# Mutations in a minibinder directed at a NusG family protein

A leucine projecting from a helix, beside a run of strand residues, was the landmark of this site on a transcription termination/antitermination NusG family protein from Erwiniaceae. The target sequence may represent a single domain of that protein. All structures and binding outcomes here were computed, not measured.

Target sequence: LHCQIIRAEIPDVCEQRPLCWQVATHRRRKMGEILSLVGGAVKCWYLLYCKSGFKNTIRRLNELGVEVYQPTMVKVQLRTDCHSVRLKEKPLFNNYLFLSFDVNQLHTTTICQIPGAIGFVRFGSEPCVVSPDVISAIECAKAKALNNDDGSVDCINVHPALILKIQDIVKLRSSDERMAEFTKLLSFIRE

Starting 63-residue minibinder: SPAAEARRRILQAAMRLLLMLGAEEADLDFDPNDPNVATFRTASGEYVLRFVDGRVVIQRQPQ

Predicted structure:
Amino acid sequence: LHCQIIRAEIPDVCEQRPLCWQVATHRRRKMGEILSLVGGAVKCWYLLYCKSGFKNTIRRLNELGVEVYQPTMVKVQLRTDCHSVRLKEKPLFNNYLFLSFDVNQLHTTTICQIPGAIGFVRFGSEPCVVSPDVISAIECAKAKALNNDDGSVDCINVHPALILKIQDIVKLRSSDERMAEFTKLLSFIRE
Amino acid sequence: SPAAEARRRILQAAMRLLLMLGAEEADLDFDPNDPNVATFRTASGEYVLRFVDGRVVIQRQPQ
């Protein structure tokens, strides 16, 4: 299991922080955001690794003004009689929560003091940032899986290749495999 | 095959029903003699799902 500071296990994680997608692209595109930091908050999405049974952890996060997102999937288990299946709603990523907050107004160490909060996923020394496009792609992939037969779901403003990659991740049987491929995807997007 | 398509459509509808009800889990039992029919059971209730004319019709059963 991970320590309080969780390093993403992606072989090609860039150690040059000014050149990583998150630092370089945001700074170049976000000149207005630099000025906005003087006058306002900047929220990003992060991944928190938690102990099981983290209902109290979510409550305390909400009390701190942190938006919490836990994507789920429906797991289908074939029963022995071959005429029936068991359906269960399960987290897409066991023991992980997506958190939206401004790290300049609420430090990650404060969050890690919450009972059940173990540590943030990091690329090197920096917390892994999940772009809003990835969040949207997860929701689009879920909506397509639940409603795809008549072609009624159209995912506007989300790159189709990203949705397809998320769909492939969802098909993996193990939550650990899903997170491993997901962090690879996040690292690829940074480049 | 028509039977495989019916099972797939029913399974997809059952997945949506599970989430809509907020149920932790459910058992979905396909009728061995009719691929267009399955029974969906949760702790709080029982439903019959029927694949009819290209859509799945869901009917809650008496307790």

The binder's first helix lay against that leucine, Leu146, and against target Val74 and Val76. Binder Glu24, Ala26, Leu28 and Phe30, in and just before the first strand, made backbone hydrogen bonds with target Glu89, Leu87, Val85 and His83, respectively. A script chose the mutations, building each variant on the running best.

## 1. P2A, Q12F, P32S

P2A, Q12F and P32S were together predicted to boost binding, and this variant became the running best. Binder Gln12 had touched target Leu146 and hydrogen-bonded to the Ala145 backbone; Phe12 instead rested against Leu146 and Asn148. Position 2 made no lasting contact, and Ser32 lost the proline's packing against target His83. The aromatic ring was a plausible source of the gain, although it was not tested alone.

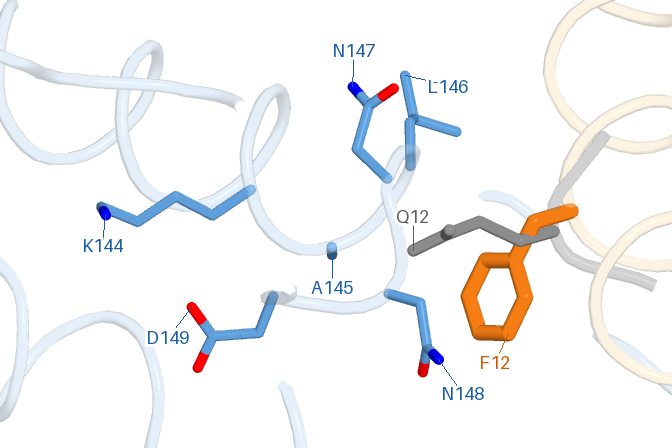
Q12F near target Ala145, Leu146 and Asn148, with the old side chain gray, the new one orange and target residues blue. Only one of the repeated predictions is pictured each time, with dashes for its possible hydrogen bonds; the discussion ignores those that don't recur across predictions.

## 2. F12Q, L19Q

With F12Q and L19Q, the modelled interaction became much weaker. Gln12 still touched target Leu146 and hydrogen-bonded to Asn148. Further along the binder helix, Leu19 had spanned target Val74, Glu89 and Leu146, whereas Gln19 reached only Val74. Polar amides probably covered this largely nonpolar surface poorly.

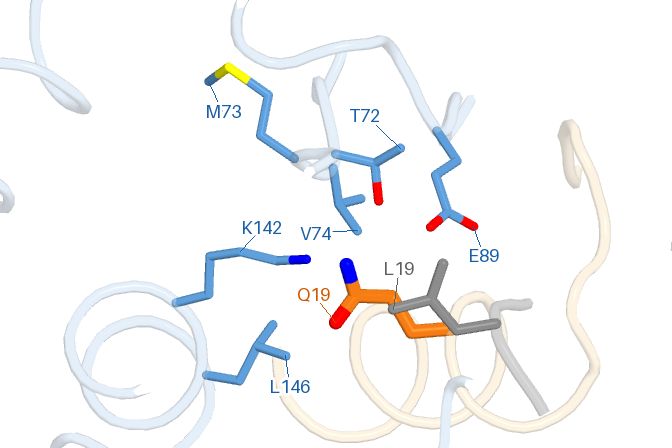
L19Q beside target Val74, Glu89 and Leu146.

## 3. R8A, R16L, L28F

The R8A, R16L, L28F variant was predicted to bind far more weakly. In the running best, binder Arg8 touched target Asn148, Arg16 hydrogen-bonded to target Asn147 and the Leu146 backbone, and Leu28 lay against target Val85. The variant could not be placed reliably, so its own contacts were unknown.

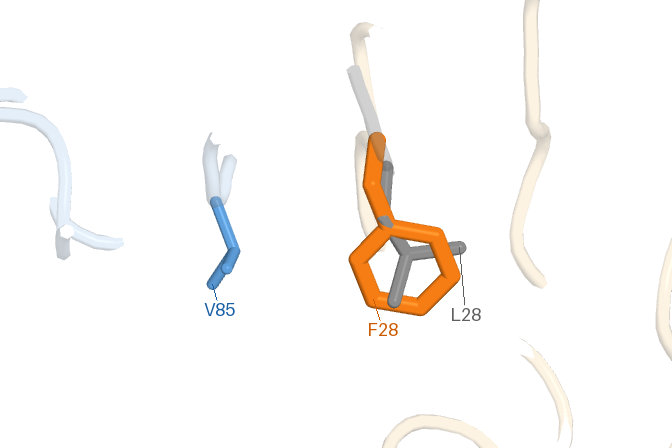
L28F near target Val85, with the variant superimposed on the earlier design's pose.

## 4. A14D, L28F

A14D combined with L28F was expected to hurt badly, and no dependable binding arrangement emerged. Binder Ala14 had only grazed target Leu87. Aspartate there may have put a charge in nonpolar surroundings or destabilized the helix, but its effect could not be separated from that of the bulkier strand residue.

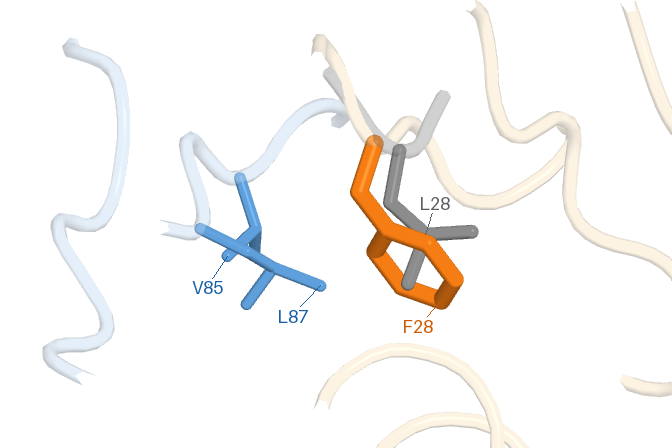
L28F by target Val85 and Leu87, with the variant overlaid on the earlier pose.

## 5. L11Q, R16A, L18R

L11Q, R16A and L18R were predicted to diminish binding sharply. On the binder helix, Leu11 had covered target Val76, Arg16 had held target Leu146, and Leu18 had nestled among target Val74, Leu87, Lys88 and Glu89. The variant's position was too uncertain to interpret, though losing nonpolar packing and the arginine's hydrogen bonds together was a likely cause.

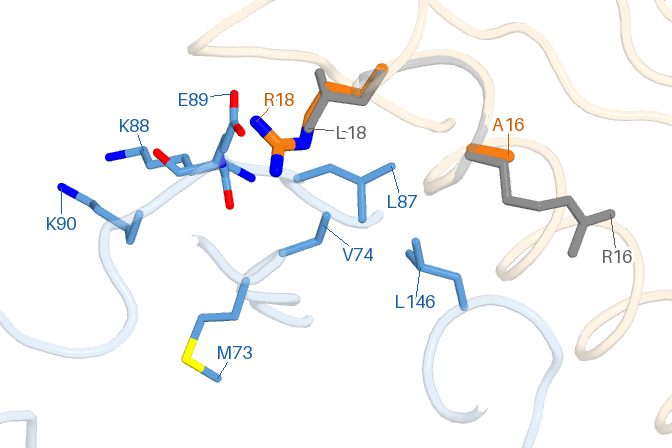
R16A and L18R, overlaid on the earlier pose, with target Val74, Leu87, Lys88, Glu89 and Leu146.

## 6. L11M, F12W, E25D

The modelled interaction weakened greatly with L11M, F12W and E25D. Met11 reached target Val85 as well as Val76, and Asp25 gained a salt bridge with target Arg86. However, the binder shifted, Trp12 kept target Asn148 but lost Leu146, and binder Met15 left target Val76. The added contacts apparently did not make up for the disturbed helix packing.

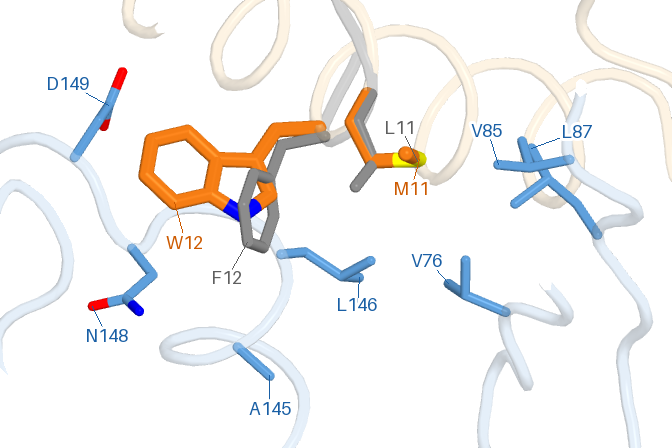
F12W and L11M with target Val76, Val85, Leu146 and Asn148.

## 7. L19F, E24R

A variant carrying L19F and E24R was predicted to bind more weakly. The binder moved, and Phe19 met target Lys142 and Leu146, giving up Val74 and Glu89. In the binder loop, Arg24 kept the backbone bond to target Glu89 but approached the positive charge of target Lys55. Either ring bulk or charge repulsion could have contributed.

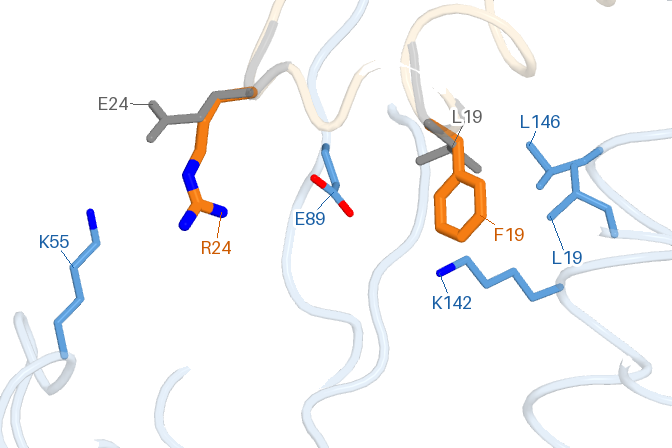
L19F and E24R near target Lys55, Glu89, Lys142 and Leu146, with the old binder superimposed on the new pose.

## 8. E24K, V57E

E24K and V57E were expected to help, and both were carried into the new running best. Lys24 preserved the backbone bond with target Glu89 and added a salt bridge to it. Replacing a negative charge near that glutamate with a positive one offered a reasonable explanation. Binder position 57, in the fourth strand, stayed out of the interface, though an indirect contribution remained possible.

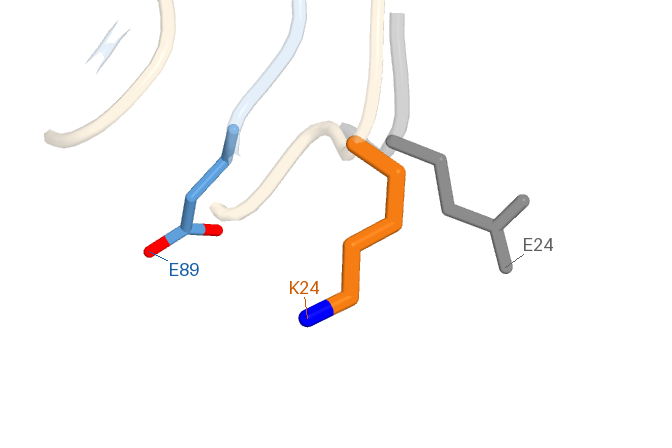
E24K next to target Glu89.

## 9. R8M, F12M

R8M with F12M was predicted to diminish binding substantially. Binder position 8 only brushed target Asn148 before and after. Phe12 had lain across target Leu146, Asn147 and Asn148, while Met12 retained only Asn148, and binder Arg16 lost its hydrogen bond to Asn147. A flexible chain seemed a poor substitute for the flat ring.

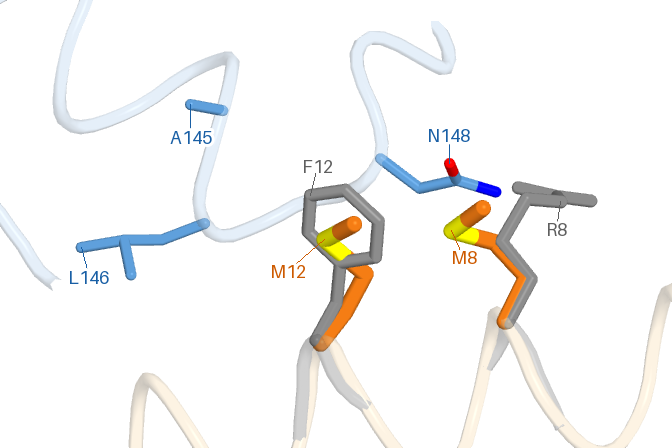
F12M and R8M by target Ala145, Leu146 and Asn148, with the old binder overlaid on the new pose.

## 10. A26T, L28F, F30H

After A26T, L28F and F30H, the modelled interaction was weaker. These binder strand positions all kept their backbone bonds, while Phe28 added packing against target Val85 and Leu87, and His30 against target His83. The binder shifted, but the contacts themselves did not explain the decline.

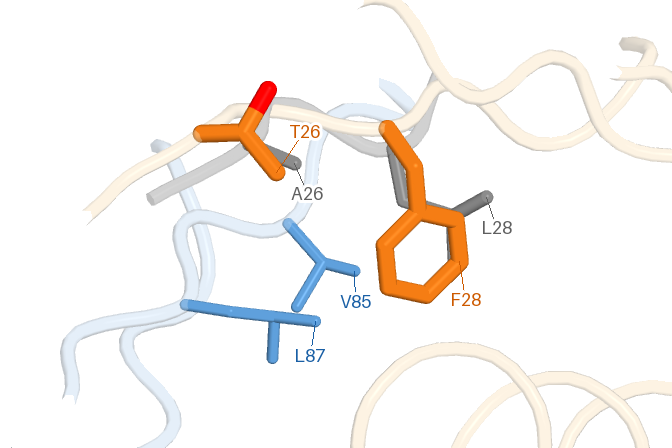
L28F and A26T alongside target Val85 and Leu87.

## 11. R16F, L18V, A23P

R16F, L18V and A23P gave a variant predicted to bind much more weakly. In a displaced pose, Phe16 lay against target Ile10 and Pro11, and the arginine's hydrogen bonds to target Leu146 and Asn147 were gone. The shorter Val18 lost target Lys88, and Pro23 lost the alanine's faint contact with target Glu89. Without hydrogen-bond donors on side chain 16, the helix may have been less well anchored.

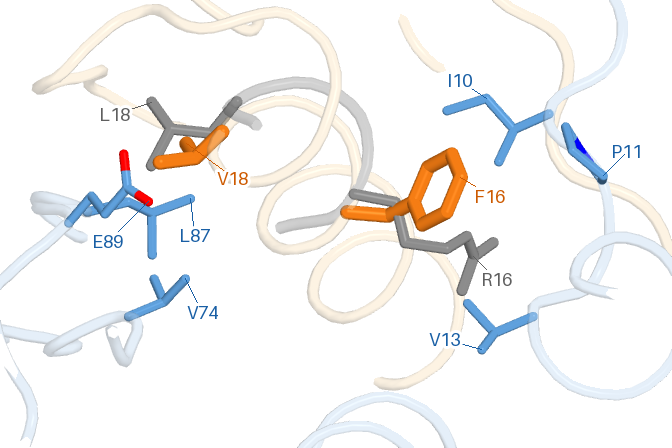
L18V and R16F with target Ile10, Pro11, Val74, Leu87 and Glu89, the old binder superimposed on the new pose.

## 12. F12E, R16M, T39V

The combination of F12E, R16M and T39V was expected to hurt severely. Glu12 and Met16 merely skimmed the target segment from Leu146 to Asn148, where their predecessors had packed and hydrogen-bonded. Binder position 39 had no persistent target contact in either form, which pointed to the helix mutations as the likelier cause.

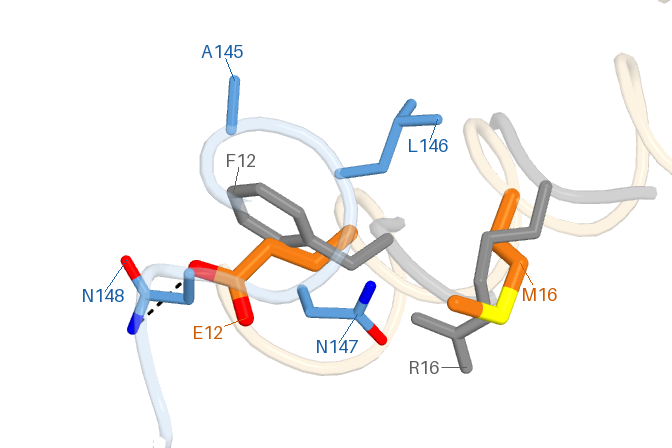
F12E and R16M facing target Leu146, Asn147 and Asn148.

## 13. R16W, E25D, L28M

R16W, E25D and L28M made the modelled interaction far weaker. As the binder shifted, Trp16 settled against target Arg17 instead of Leu146 and Asn147, and binder Lys24 lost its salt bridge. Met28 kept the backbone bond to target Val85. Asp25 again paired with target Arg86, which apparently could not offset the losses.

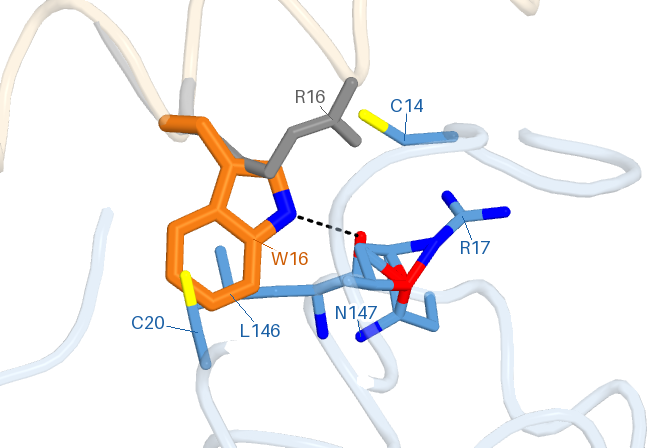
R16W with target Arg17, Leu146 and Asn147, the old binder overlaid on the new pose.

## 14. L11P, D27S, D29N

L11P, D27S and D29N were predicted to diminish binding. Pro11 lost target Val76, Ser27 lost the salt bridge to target Arg86, and position 29 remained marginal. Binder Phe12 and Met15 also came away from target Leu146, although binder Phe40 gained target Leu87. Proline may have distorted the helix, compounding the loss of the charge pair.

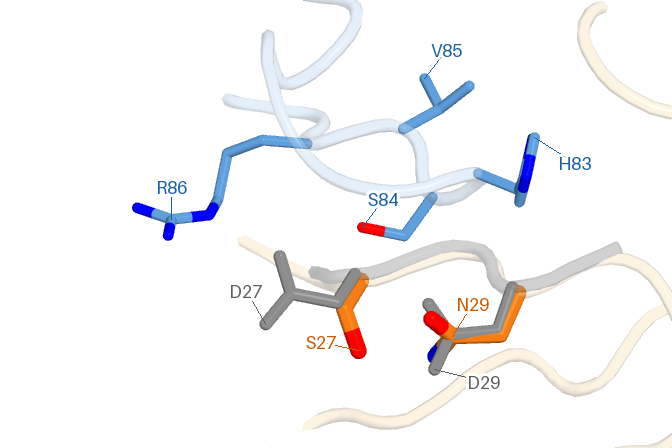
D27S and D29N opposite target His83, Ser84, Val85 and Arg86.

## 15. L11M, L19A

With L11M and L19A, the binder was predicted to bind more weakly. Met11 again touched target Val76 and Val85, but Ala19 scarcely reached target Leu146 and lost Val74 and Glu89. Binder Phe12 also slipped off Leu146. Alanine was probably too small to fill the leucine's space.

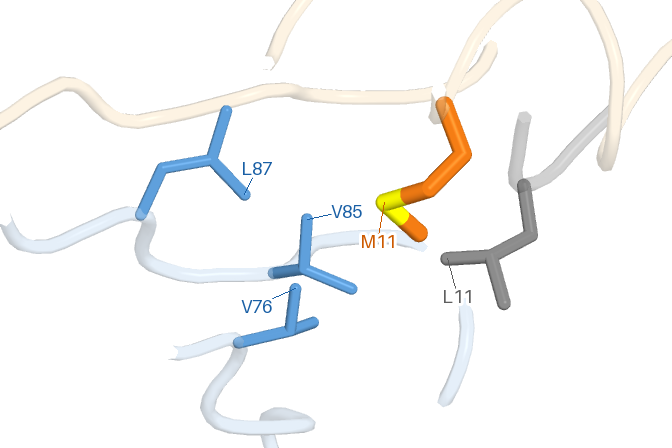
L11M near target Val76, Val85 and Leu87.

## 16. F12Q, F30Y

F12Q and F30Y were expected to hurt considerably. Gln12 recovered its original hydrogen bond to the target Ala145 backbone but lost the ring's packing across Leu146, Asn147 and Asn148. Tyr30 kept the backbone bond with target His83, so the visible loss lay at binder position 12, although a cost from the tyrosine could not be excluded.

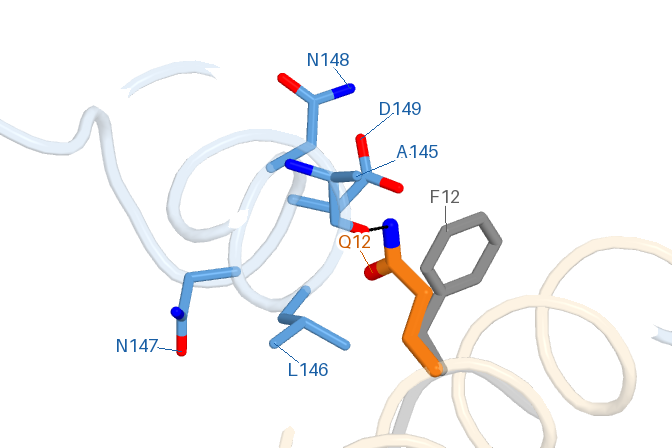
F12Q beside target Ala145, Leu146, Asn147 and Asn148.

## 17. E5Y, R8Q, M20A

The E5Y, R8Q, M20A variant was predicted to bind more tightly and became the running best. Gln8 hydrogen-bonded to target Asn148, which the arginine had only grazed. Binder positions 5 and 20 had no stable target contact before or after. The shorter, neutral amide may have suited the asparagine, but the gain belonged to the mutations as a group.

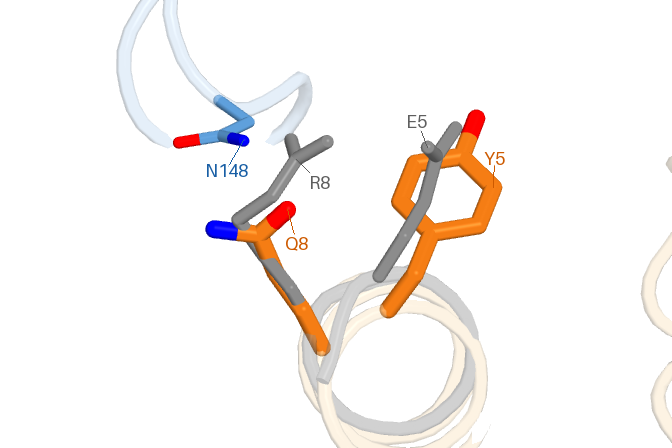
R8Q and E5Y with target Asn148.

## The final design and what the target favored

Variant 17 was the best design overall. It carried P2A, E5Y, R8Q, Q12F, M20A, E24K, P32S and V57E, had a confidently modelled interface, and was predicted to bind far more tightly than the start.

Final sequence: SAAAYARQRILFAAMRLLLALGAKEADLDFDSNDPNVATFRTASGEYVLRFVDGRVEIQRQPQ

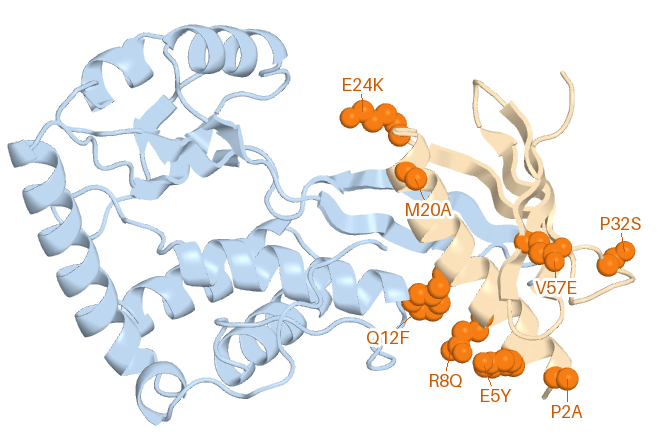
The final complex, with the target pale blue, the binder pale orange and side chains that differ from the start as orange spheres.

Because every variant combined mutations, preferences at single positions remained inferences. The predictions favored a binder helix that held target Leu146 with phenylalanine at position 12 and arginine at 16, the ring supplying packing and the arginine a hydrogen bond to the target backbone. Every variant that replaced either fared much worse. Binder Leu11, Met15, Leu18 and Leu19 formed a nonpolar face over target Val74, Val76, Leu87 and Leu146, and no variant that altered those leucines improved on the running best.

Beside the helix, the favored designs paired the backbone of binder positions 24, 26, 28 and 30 with the target, while binder Asp27 met target Arg79 and Arg86 in the final model. Glutamine at 8 and lysine at 24 accompanied gains, although the lysine's salt bridge was absent from the final model. The predictions argued against polar, smaller or bulkier replacements for the helix leucines, against proline within the helix, and against extra contacts along the strand when they came with a displaced binder.